# Designing a nanobody against a thioesterase superfamily protein

How can a binder grip a largely helical surface where small nonpolar side chains lie among charges and amides? Covering the nonpolar parts is favorable, but any polar group buried with them needs a partner to replace water. This was the problem posed by a thioesterase superfamily protein from Oscillospiraceae, whose sequence here may be a single domain.

Target: MFKTKITVRYCEVDSMGVVHHSRYFPWFEVGRTEFFKTSGMSYREVEENDVLLPLLDCYCKFIKGAKYQDDVWIEVNLKKLGVAKCVFEYNVIRDDGELLATGYTTHGFTDRKFKPLNLLKKYPEIYACIKNLQSFNNEA

Starting nanobody: QVQLVESGGGLVQAGGSLRLSCAASGFTFSRRVMYWYRQAPGKEREWVAAILRLGDSAEYADSVKGRFTISRDNAKNTVYLQMNSLKPEDTAVYYCYVIDGGKYWGQGTQVTVSA

Nothing was assayed: all structures and effects on binding were predicted by a model. Numbering runs sequentially along each chain, not by an antibody scheme.

At the start, the binder's Y35, Y37 and Y97 hydrogen-bonded to target E125, while its V33 and L52 lay against target A128 and N132. Each variant was compared with its parent, the best design up to that point. Substitutions always refer to the binder.

## L52→E and L54→S

For this binder, L52→E with L54→S was predicted to hinder binding severely. In CDR2, L52 had rested on target A128, K131 and N132, and L54 on S135. The variant had no reliable pose. Losing nonpolar contact was a plausible cause, but the substitutions could not be separated.

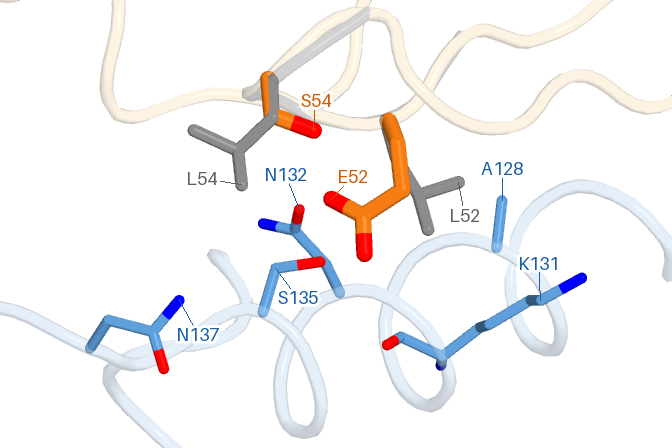
L52→E and L54→S overlaid on the parent's pose near target A128, K131, N132 and S135, with old side chains gray, new ones orange and target residues blue. Here and below, any dashes link polar atoms that lie close in one sampled model; a bond that most other predictions lack is treated as absent in the text.

## R32→H and G101→M

Incorporating R32→H and G101→M reduced predicted affinity. R32 in CDR1 had lain against target G40, while G101 in CDR3 grazed G40 and E45. The model could not place this variant confidently, leaving it unclear whether losing arginine or enlarging glycine mattered more.

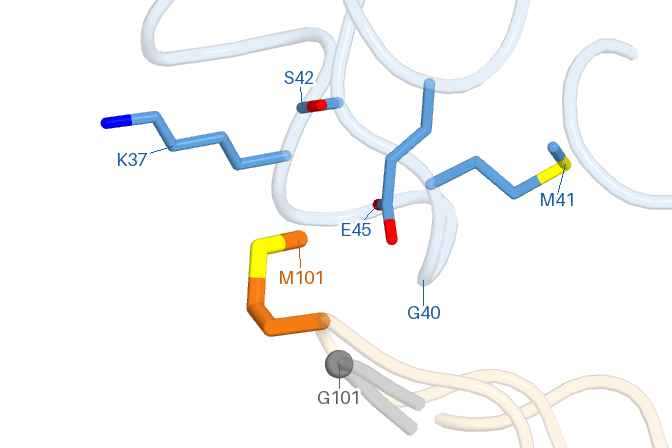
G101→M near target G40, M41 and E45.

## A50→F

The A50→F variant was a stronger predicted binder than its parent. In CDR2, alanine had scarcely reached target A128, whereas phenylalanine packed against L120, P124, Y127 and A128. Binder K103 also gained a salt bridge to target E125. Covering this hydrophobic patch apparently outweighed losing the bonds from binder S57 and E59 to target K131, and L52's contact with A128. This variant became the parent.

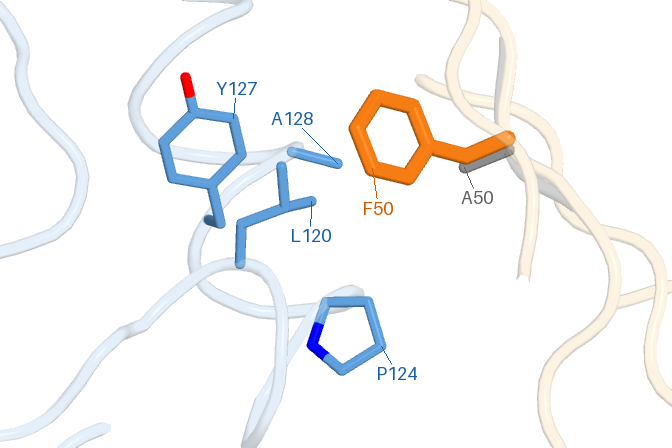
A50→F near target L120, P124, Y127 and A128.

## I99→F

With I99→F applied, predicted binding was reduced. This CDR3 isoleucine had contacted target M41, E125 and C129; the ring instead met G40, M41 and E45. Hydrogen bonds from binder R31, R32 and G101 to target N132, T38 and G40, respectively, disappeared, suggesting that the extra bulk shifted neighboring loops.

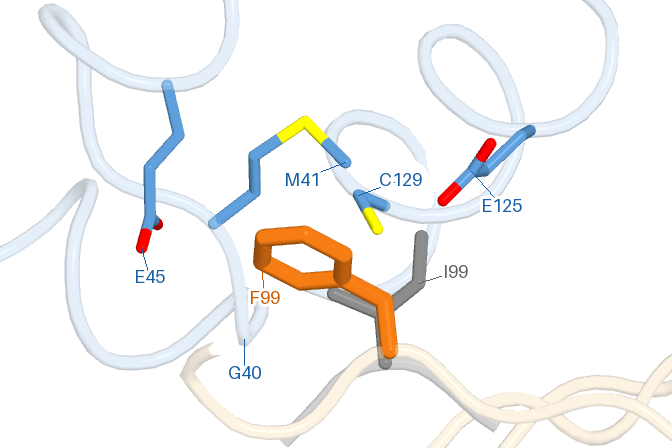
I99→F near target G40, M41, E45, E125 and C129.

## V33→L

V33→L hindered binding in the model. Both side chains at this CDR1 position touched target A128 and N132. Despite new contacts elsewhere, binder R31, R32 and Y37 lost hydrogen bonds to the target. The longer leucine may have wedged the surfaces out of alignment.

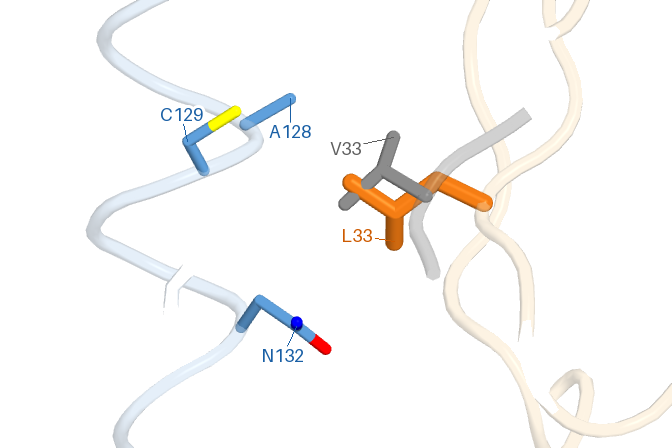
V33→L near target A128, C129 and N132.

## L52→G

Incorporating L52→G sharply reduced predicted affinity. Leucine had covered target K131 and N132, while glycine only brushed N132. Even polar residues offer carbon chains to pack against, and removing the leucine side chain probably forfeited that benefit.

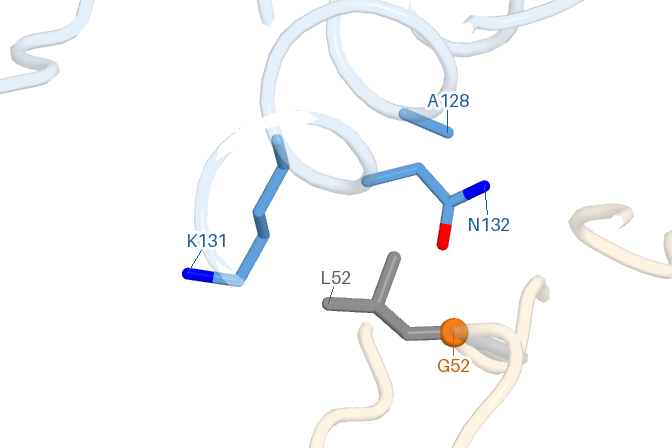
L52→G near target A128, K131 and N132.

## L52→D

The L52→D variant was a weaker binder by prediction. Aspartate replaced leucine's packing with no lasting contact, even to the oppositely charged target K131, and binder R53 lost its backbone hydrogen bond to N132. A short, strongly hydrated carboxylate seemed ill suited here.

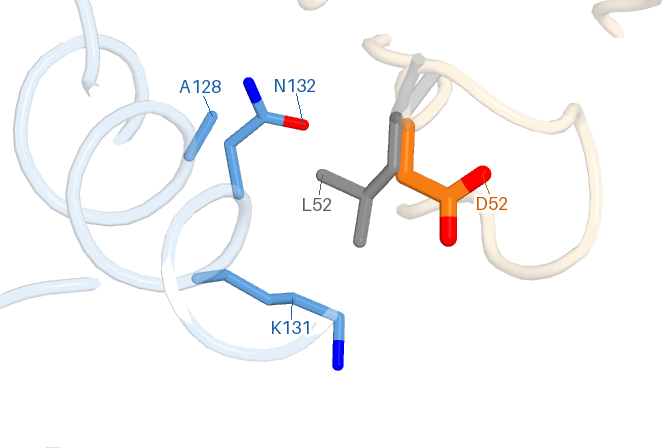
L52→D near target A128, K131 and N132.

## R53→Y and I99→K

With R53→Y and I99→K applied, binding was predicted to fall. R53 in CDR2 had engaged target N132, S135, F136 and E139; tyrosine retained only packing on N132. K99 left target C129 but gained a salt bridge to E45 and a hydrogen bond to the G40 backbone. Binder R31 and R32 also lost hydrogen bonds. The gains apparently fell short of the losses, though neither substitution could be blamed individually.

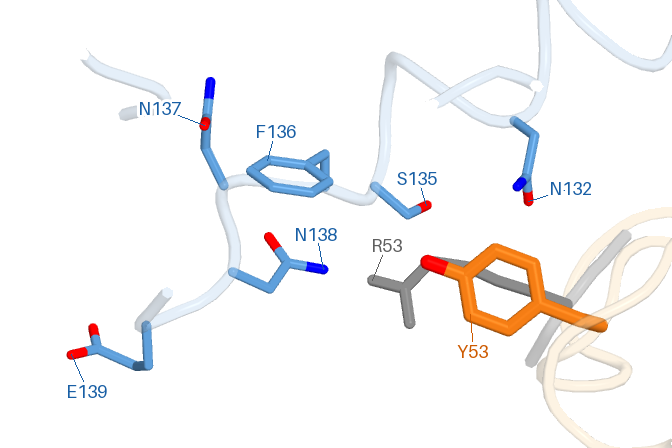
R53→Y near target N132, S135, F136 and E139.

## R31→K

For this binder, R31→K was binding-neutral in the model. This CDR1 residue bonded to target N132 through its backbone, which lysine preserved. Binder R53 lost its salt bridge to target E139 at little apparent cost. The parent was retained.

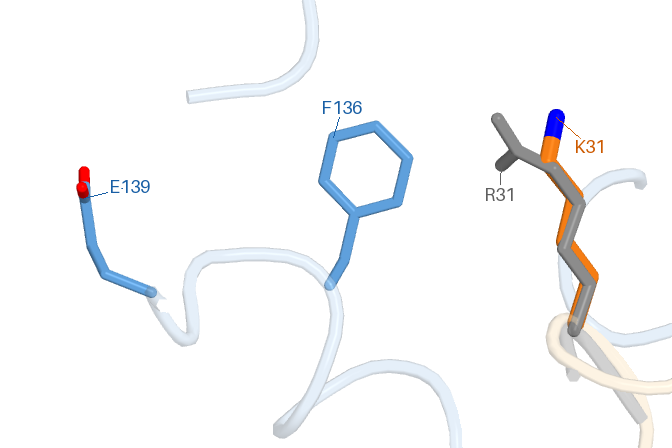
R31→K near target F136 and E139.

## V33→R and L54→S

Incorporating V33→R and L54→S greatly lowered predicted affinity. V33 had sat against target A128 and N132, and L54 against N138 in this parent. No trustworthy pose emerged. A long, charged arginine might have crowded valine's space, but its effect was not isolated.

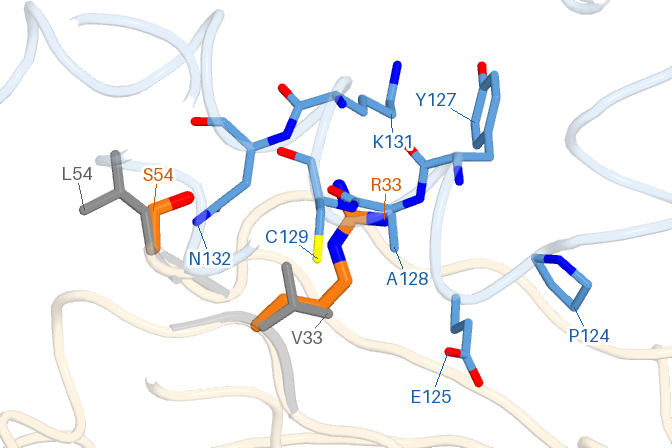
V33→R and L54→S overlaid on the parent's pose near target A128, C129 and N132.

## R31→T

The R31→T variant was predicted to bind about as well as its parent, which was kept. Threonine maintained the backbone hydrogen bond to target N132, suggesting that neither length nor positive charge was needed here.

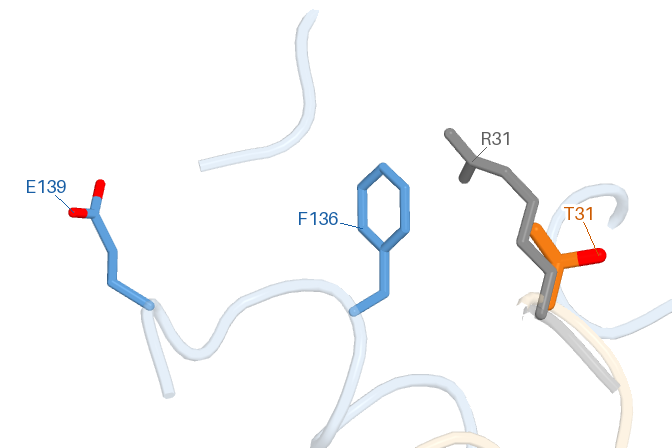
R31→T near target F136 and E139.

## L52→Q

With L52→Q applied, modelled binding was reduced. Glutamine kept leucine's contacts with target K131 and N132 and added hydrogen bonds to the backbone of A128 and N132. However, binder R32 and G101 lost their bonds to target T38 and G40. New hydrogen bonds need not pay off, since polar groups must first shed water.

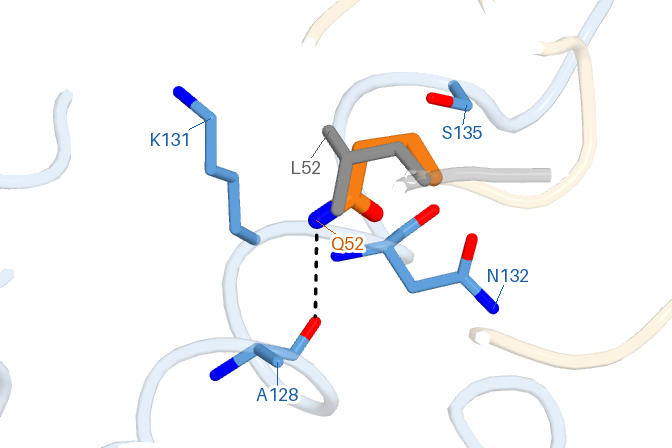
L52→Q near target A128, K131 and N132.

## R31→E

R31→E helped predicted binding. Glutamate preserved the backbone hydrogen bond to target N132 and added packing against F136. That contact may have contributed, although it did not explain why a negative charge was favorable. This variant became the parent.

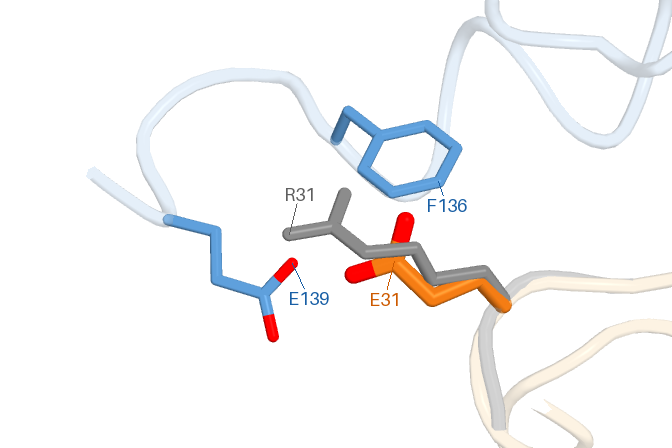
R31→E near target F136 and E139.

## G102→Y

Incorporating G102→Y left predicted affinity essentially unchanged. This CDR3 glycine had only skimmed target E45, and tyrosine found no consistent partner, while binder I99 lost contact with C129. The ring probably remained exposed to solvent. The parent stayed.

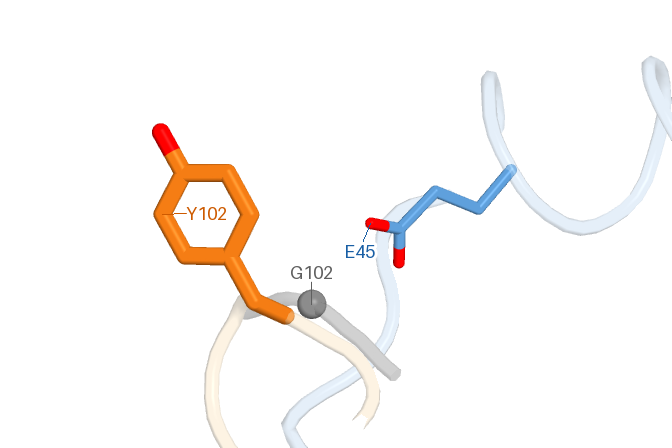
G102→Y near target E45.

## E31→W and Y97→W

The variant with E31→W and Y97→W was about as effective a binder in the model, and was not carried forward. W31 retained glutamate's contacts with target N132 and F136. In CDR3, W97 still packed against target E125 but lacked tyrosine's hydrogen bond, and binder Y37 and K103 also lost their bonds to E125. Larger rings may have compensated, but the contacts did not establish this.

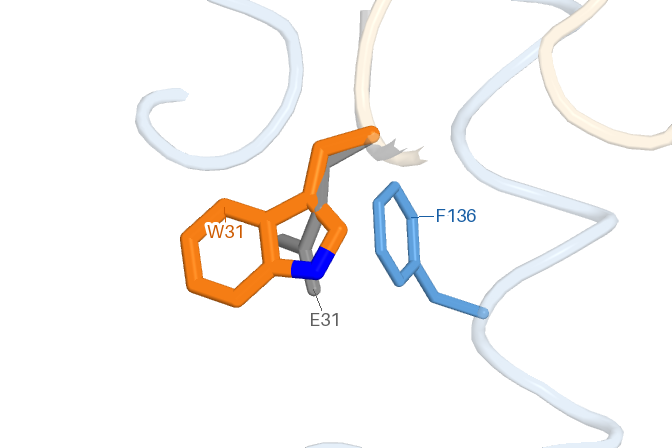
E31→W near target F136.

## L54→N and S57→D

With L54→N and S57→D applied, predicted binding was enhanced. In CDR2, L54 had touched target S135 and S57 had grazed K131. Neither replacement held a stable contact, and binder R53 stopped packing on S135. The contacts therefore did not explain the gain. Both substitutions passed into the new parent.

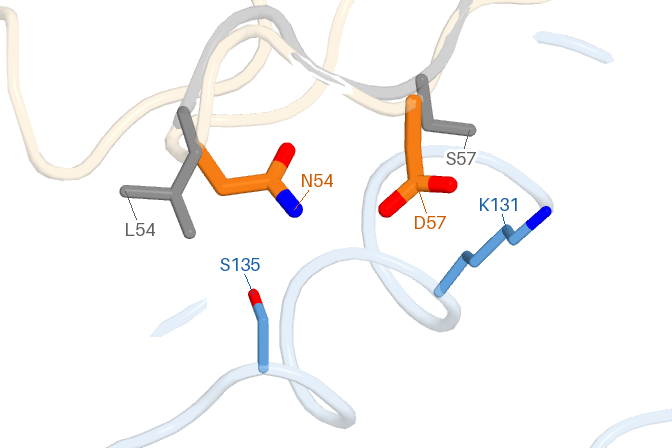
L54→N and S57→D near target K131 and S135.

## L52→S

For this binder, L52→S strongly hindered predicted binding. Leucine had spanned target A128, K131 and N132, whereas serine made only glancing contact with N132 and S135. Binder F50 shifted off target L120 and P124 toward K131, and R32 lost its bond to T38. Leucine may thus have helped seat the neighboring ring.

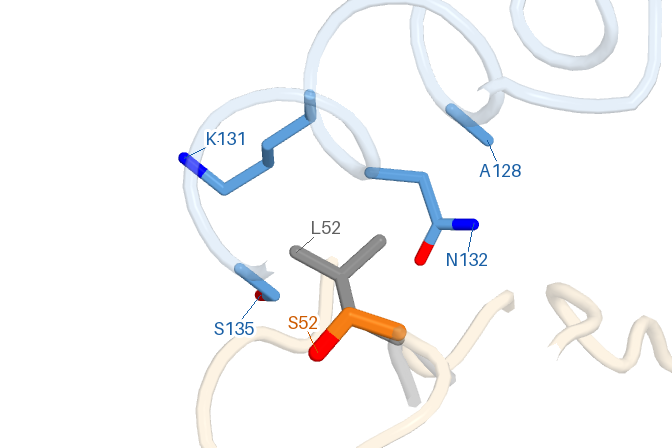
L52→S near target A128, K131, N132 and S135.

## The final design

The best design combined R31→E, A50→F, L54→N and S57→D. It was predicted to bind far better than the start, with a confidently modelled interface.

Final nanobody: QVQLVESGGGLVQAGGSLRLSCAASGFTFSERVMYWYRQAPGKEREWVAFILRNGDDAEYADSVKGRFTISRDNAKNTVYLQMNSLKPEDTAVYYCYVIDGGKYWGQGTQVTVSA

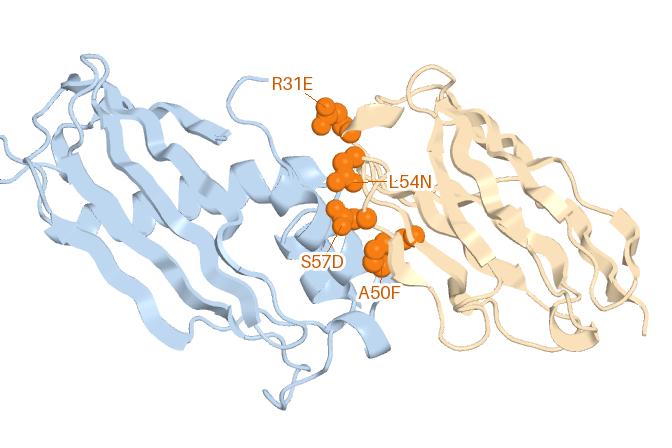
The final complex, with the target pale blue, the binder pale orange and side chains that differ from the start shown as orange spheres.

## What this target wants

The predictions favored a hydrophobic core: an aromatic ring at binder position 50 over target L120, P124, Y127 and A128, compact valine at 33, and leucine at 52 across A128, K131 and N132. Isoleucine suited position 99, against target M41 and E125.

Around this core, binder Y35, Y37, Y97 and K103 supplied polar partners for target E125, although some of these bonds appeared dispensable. The backbones of binder residues 31 and 53 bonded to target N132, while R32 and G101 held the backbone at T38 and G40. Position 31 tolerated varied side chains, with glutamate preferred over arginine, and the polar pair N54 and D57 was favored at the edge.

The predictions argued against enlarging positions 33 or 99, and above all against small or polar replacements for L52.